Mutational analysis of a minibinder against a DUF4160 protein

The target was the DUF4160 domain-containing protein of Sulfobacillus thermosulfidooxidans.

Target sequence: MPKIAEWGRIRIYMYYPPKEHPPCHIHIKGIGCEVSVDFLGNILKGISICFSTSEWKNVMNWINNHQKELQENCTRAQNHRNLNSIPYP

Starting binder sequence: SMAALKKAFTALIKAGDVEGIAKIFINEPGVSEEELSALYTQVFKEVNGKEPSLAQQDELDKVYEEVRKQQ

Predicted starting complex, target first:
Amino acid sequence: MPKIAEWGRIRIYMYYPPKEHPPCHIHIKGIGCEVSVDFLGNILKGISICFSTSEWKNVMNWINNHQKELQENCTRAQNHRNLNSIPYP
Amino acid sequence: SMAALKKAFTALIKAGDVEGIAKIFINEPGVSEEELSALYTQVFKEVNGKEPSLAQQDELDKVYEEVRKQQ
């Protein structure tokens, strides 16, 4: 799957859209946990409680710090081009 | 179809064919990657009794990137 960031047990993915799926969101995965969020940090699917408060705060800060890279990757995903890895933090 | 994809994932997971799994994720234009990911995780659990480990997920992600770059 298209992984754009990782640290510790957390893996972050941005999926290539099918024709009808919105492309500008990410999937945050851990062991037994998956939450999808938009670039504003709004949860689209899943429940953040399976991540620790610290883990979740770190993910939200990362989203805020990398808005430009996330938007560029969303444009690339929409055009089916390879995505860029985004550093943590 | 989802039934055909489930059968393909079952065979590939049993065979340990990580490249074949990655090709499904890349080459199935009619199914979202979210749906494919959910199905893969479900079938992996059915075959192996547990969800993919982080190491197994990391291997699939690496092979996915290699296959995508070749196409």

All structures and effects on binding were computed, not measured, and reflect how a structure prediction model judged each interface.

1. The first mutation, E33D, shortened a glutamate in the binder's third helix that lay against target Y15. Predicted affinity was essentially unchanged, and the starting design was retained. The aspartate still touched Y15 and formed a hydrogen bond with the backbone of target Y16, so either acidic side chain appeared to fit.

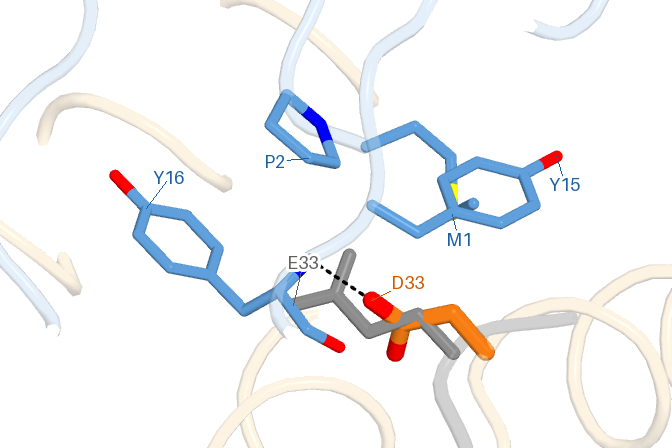
E33D beside target Y15 and Y16, with the old side chain in gray, the new one in orange and target residues in blue. The close-ups each come from a single predicted structure, whose polar contacts are dashed; the text goes by what most predictions agree on, which may be fewer bonds.

2. E33R and E34Q were introduced together. Both binder glutamates touched target Y15, and E34 also met target H27 and formed a salt bridge with target K45. The variant scored far below the starting design and was dropped. The model could not place it reliably. Reversing one negative charge and removing its neighbor probably suited this lysine-bearing surface poorly, although the two effects could not be separated.

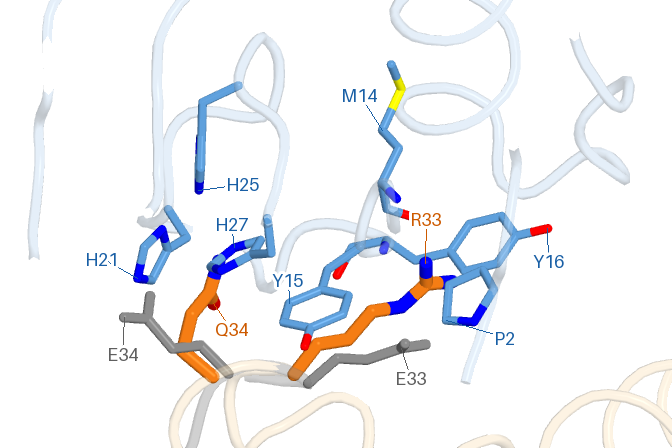
E33R and E34Q overlaid on the earlier pose, near target Y15, Y16, H25 and H27.

3. E33Q replaced the acid against target Y15 with an amide of similar size. By the model, this design was much less likely to bind, and it was discarded. No dependable binding arrangement emerged. Since aspartate had been tolerated, charge seemed to matter more than length, even though E33 had no salt bridge of its own.

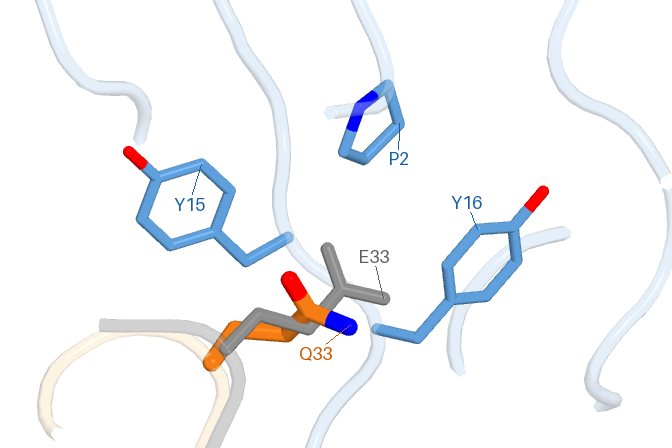
E33Q overlaid on the earlier pose, near target P2, Y15 and Y16.

4. K69E reversed a charge in the binder's fourth helix, where the lysine only grazed target N82. The design ranked about level with the start and was not adopted. The glutamate was just as peripheral, which probably explained the indifference to charge.

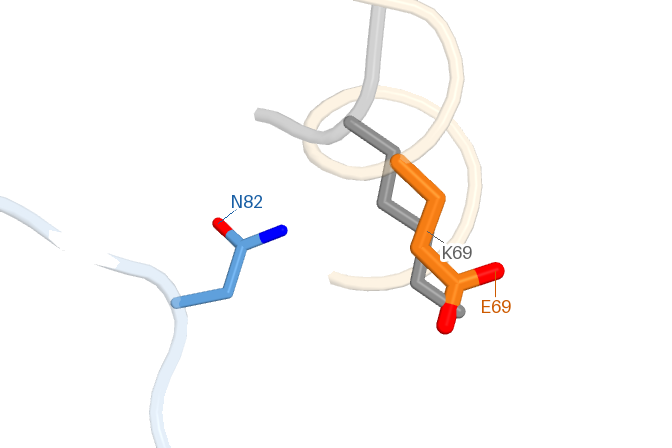
K69E beside target N82.

5. E34S put a small, neutral side chain in place of the binder glutamate that touched target Y15 and H27 and paired with K45. Predicted affinity was much lower, so E34 stayed. The binder's position became uncertain, plausibly because serine had neither the reach nor the charge to maintain those interactions.

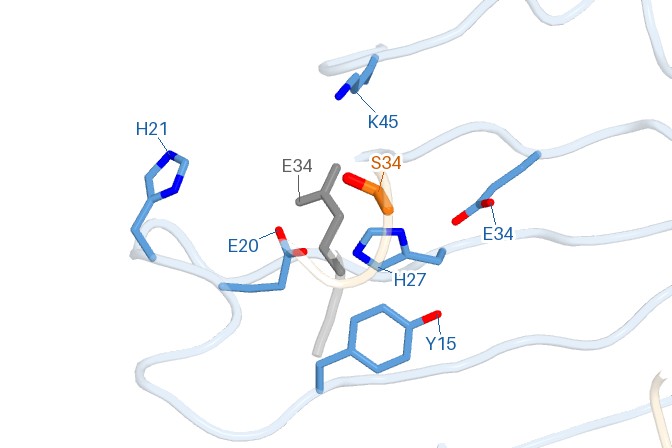
Binder E34S near target Y15, H27 and K45.

6. E51K reversed the charge of a binder loop residue that brushed target G32. The ranking hardly moved, and the starting design remained in place. Lysine made the same glancing contact, suggesting that this position contributed little.

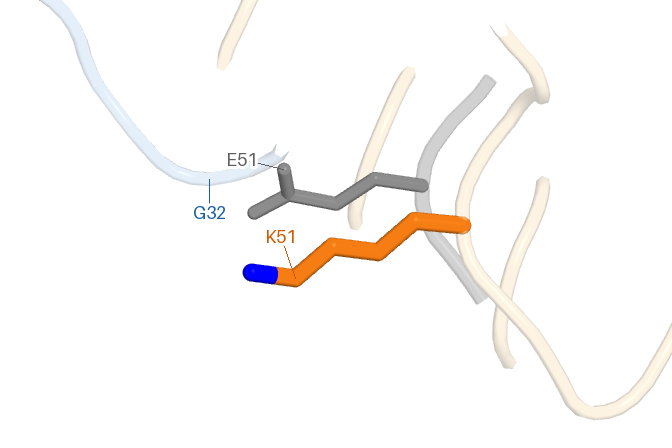
E51K beside target G32.

7. P52M exchanged the neighboring loop proline, which had no consistent contact with the target, for methionine. The variant scored above the start and became the best design so far. M52 only skimmed target I31, but new hydrogen bonds appeared elsewhere, from binder E34 to target H25 and from binder S37 to target Y15. The benefit may have been indirect, with the altered loop letting the third helix settle more favorably.

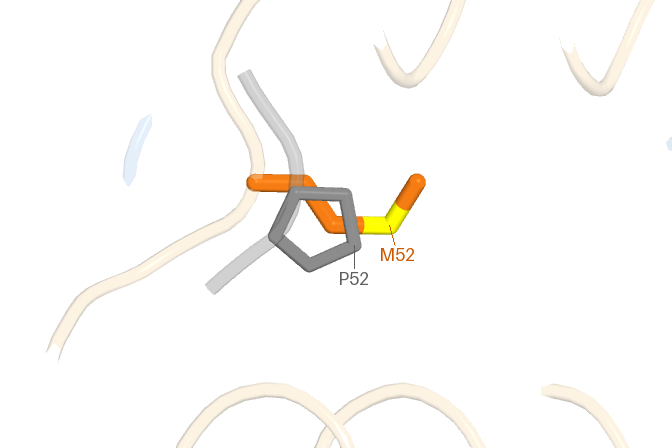
P52M, with no target residue near enough to be drawn.

8. S37D and R68W were combined on the P52M design. Binder S37 lay against target Y15 and formed hydrogen bonds with it and with target K29, while binder R68 rested on target Y16. Predicted affinity stayed about the same, and the pair was not kept. D37 preserved the Y15 interactions, reached target M1 and formed a salt bridge with K29, but sat near the like charge of the target's E34. W68 touched Y16 and formed a hydrogen bond with target N82. The added contacts brought no net gain, perhaps because the mutations offset each other.

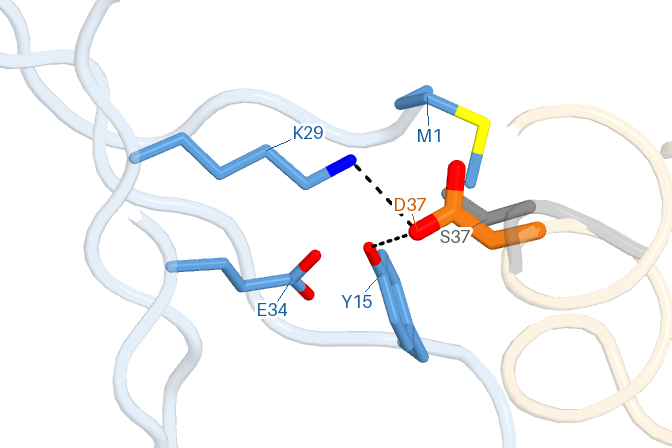
S37D near target M1, Y15, K29 and E34.

9. R68W was then made alone, again replacing the arginine on target Y16. It ranked worse than the best design so far and was set aside. Tryptophan kept the Y16 contact and bonded to target N82, but binder E34 lost its hydrogen bonds to target H25 and H27. The bulky ring may have shifted the binder, a cost that S37D had apparently balanced in the previous step.

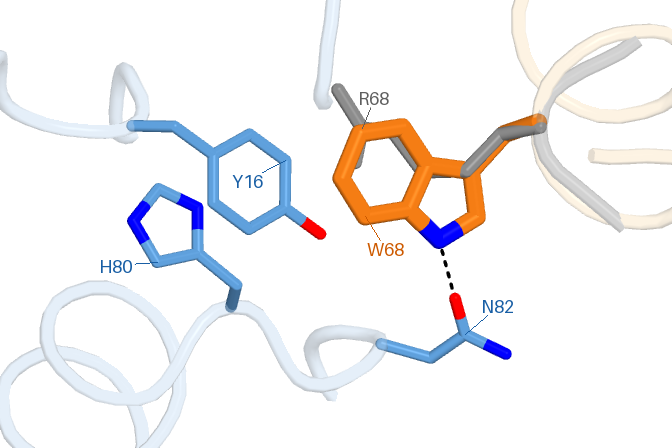
R68W near target Y16, H80 and N82.

10. F25L and E33Q were tested together. F25, in the binder's second helix, touched target M1, and binder E33 now lay against target Y16. The variant scored far below the P52M design and was rejected. Its placement on the target was unresolved. E33Q alone had behaved similarly in step 3, making it the likelier cause and leaving the effect of F25L unclear.

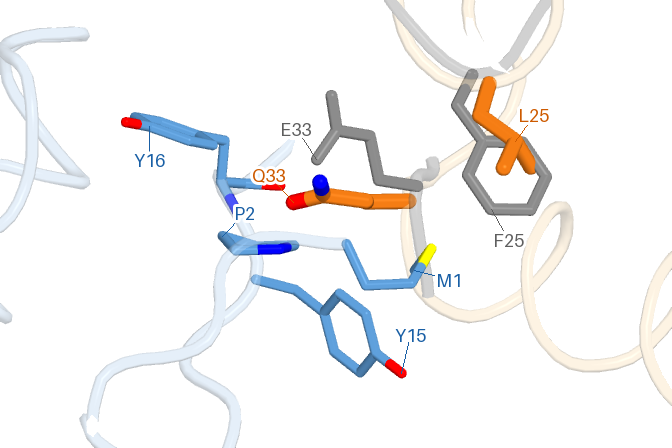
F25L and E33Q overlaid on the earlier pose, near target M1, P2, Y15 and Y16.

11. Q57M replaced a glutamine in the binder's fourth helix, lying against target Y13, with a nonpolar side chain of similar length. The model judged this design much less likely to bind, and it was not carried forward. It yielded no reliable complex, and the glutamine's contacts did not explain so large a loss.

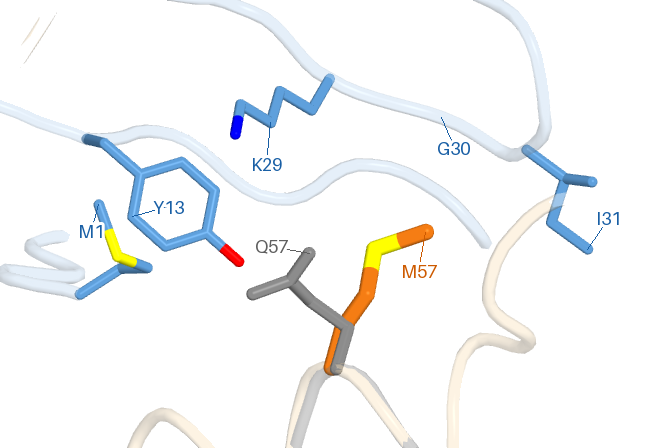
Q57M overlaid on the earlier pose, near target Y13, K29 and I31.

12. F25L was paired with S37D, changing the binder phenylalanine on target M1 and the serine bonded to target Y15 and K29. Predicted affinity was higher, and both mutations joined P52M in the best design so far. L25 still touched M1. D37 lay against M1 and Y15, kept the hydrogen bond to Y15 and formed a salt bridge with K29. That charge pairing was a plausible source of the gain, but neither mutation was tested alone.

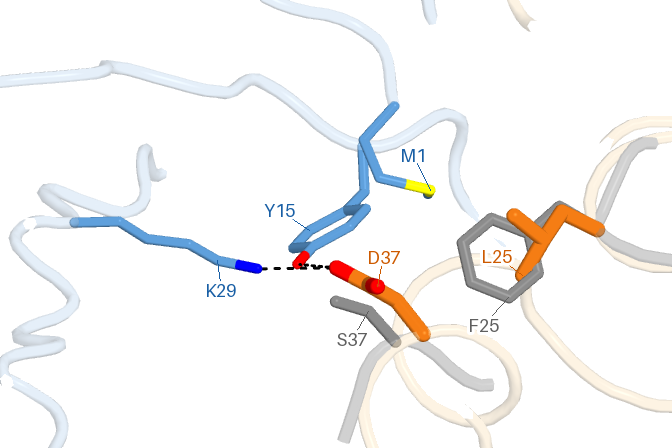
F25L and S37D near target M1, Y15 and K29.

13. D58Y put an aromatic ring in place of a fourth-helix aspartate that formed salt bridges with target K3 and R11, close to the negative target E6. The design ranked far worse, and D58 was retained. The model found no convincing way to dock it. Losing the salt bridges, or accommodating the ring, probably outweighed any relief of repulsion from E6.

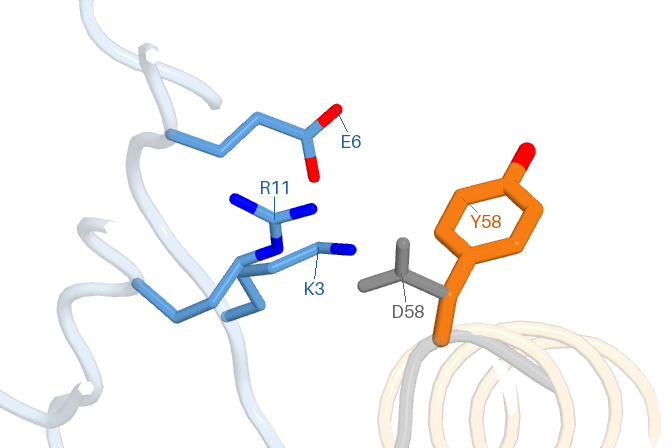
D58Y overlaid on the earlier pose, near target K3, E6 and R11.

14. Q57M was tried again, now alongside F25L and S37D, with the glutamine still resting on target Y13. This time it scored above the best design so far and was carried forward. M57 lay against target R11, Y13 and K29, while binder E33 traded its packing against target Y16 for contacts with M1, P2 and Y15. Methionine could suit a patch formed by a tyrosine ring and the aliphatic stems of basic residues. The contrast with step 11 suggested that it helped only once L25, D37 or both had secured the binder's position.

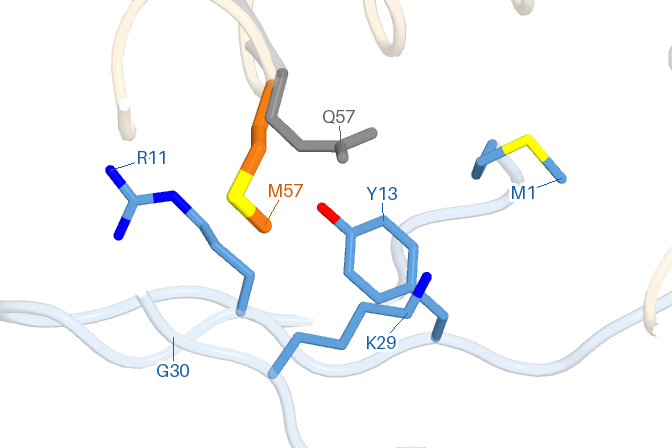
Q57M near target R11, Y13 and K29.

15. D61S removed another fourth-helix acid. D61 lay against target K3 and Y13, formed a salt bridge with K3, and made hydrogen bonds to Y13 and the backbone of target M1. Predicted affinity was far lower, and the mutation was discarded. The binder was modelled in a different position, with S61 against target W7 and G8 and bonded to the backbone of R9. The aspartate had therefore probably helped to fix the original orientation.

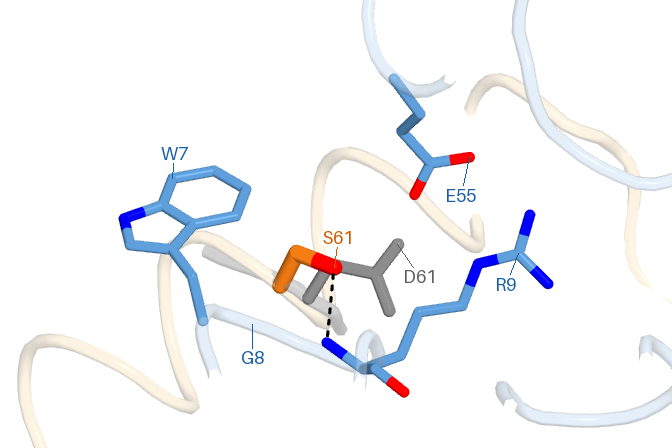
D61S near target W7, G8 and R9, with the earlier binder overlaid on the new pose.

16. D37H replaced the binder aspartate that touched target M1, bonded to Y15 and paired with K29. By the model, the variant was far less likely to bind, so D37 stayed. No trustworthy complex was obtained. Serine and aspartate had both fitted here, suggesting that the larger, mostly uncharged histidine crowded the site as well as giving up the salt bridge.

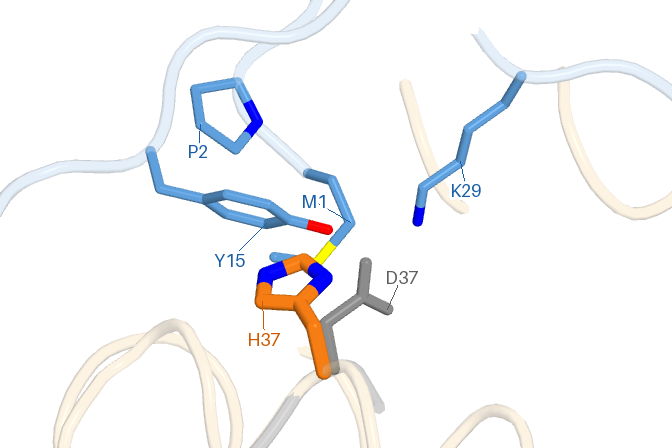
D37H overlaid on the earlier pose, near target M1, Y15 and K29.

17. M52S shortened the binder loop methionine that skimmed target I31. It ranked worse and was not kept. Serine made a similarly faint contact, but binder L54 no longer touched target R11. With methionine preferred to both proline and serine, its side chain may have helped position the nearby fourth helix, although direct contacts did not establish this.

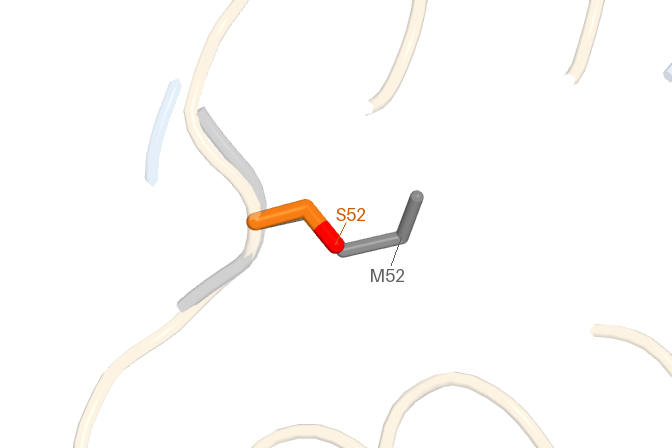
M52S, with no target residue near enough to be drawn.

The best design overall came from step 14 and carried F25L, S37D, P52M and Q57M. It scored far above the start, and its interface was predicted with confidence.

Final binder sequence: SMAALKKAFTALIKAGDVEGIAKILINEPGVSEEELDALYTQVFKEVNGKEMSLAQMDELDKVYEEVRKQQ

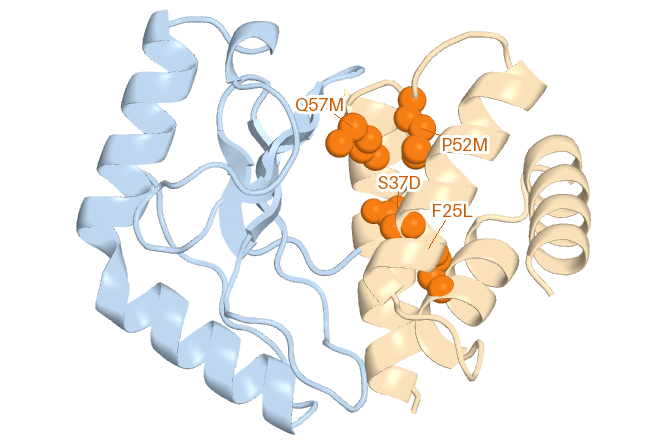
The final complex, with the target in pale blue, the binder in pale orange and the mutated side chains as orange spheres.

The predictions favored a binder that met this target's basic and aromatic surface with acidic side chains on two helices. In the third helix, these were glutamate or aspartate at 33 near target Y15 and Y16, glutamate at 34 against target H25 and H27, and aspartate at 37 paired with target K29. In the fourth, D58 paired with target K3 and R11, and D61 engaged target M1, K3 and Y13.

Around these acids, the model favored methionine in the loop at 52 and, with L25 and D37 present, methionine at 57 against target R11, Y13 and K29. Arginine was preferred to tryptophan at 68, beside target Y16. Binder L54 and Y64 added hydrophobic contact but were never varied, and charge at 51 and 69 made little difference. The predictions argued most strongly against neutralizing the interface acids, whether with an amide, a small serine or a bulky ring.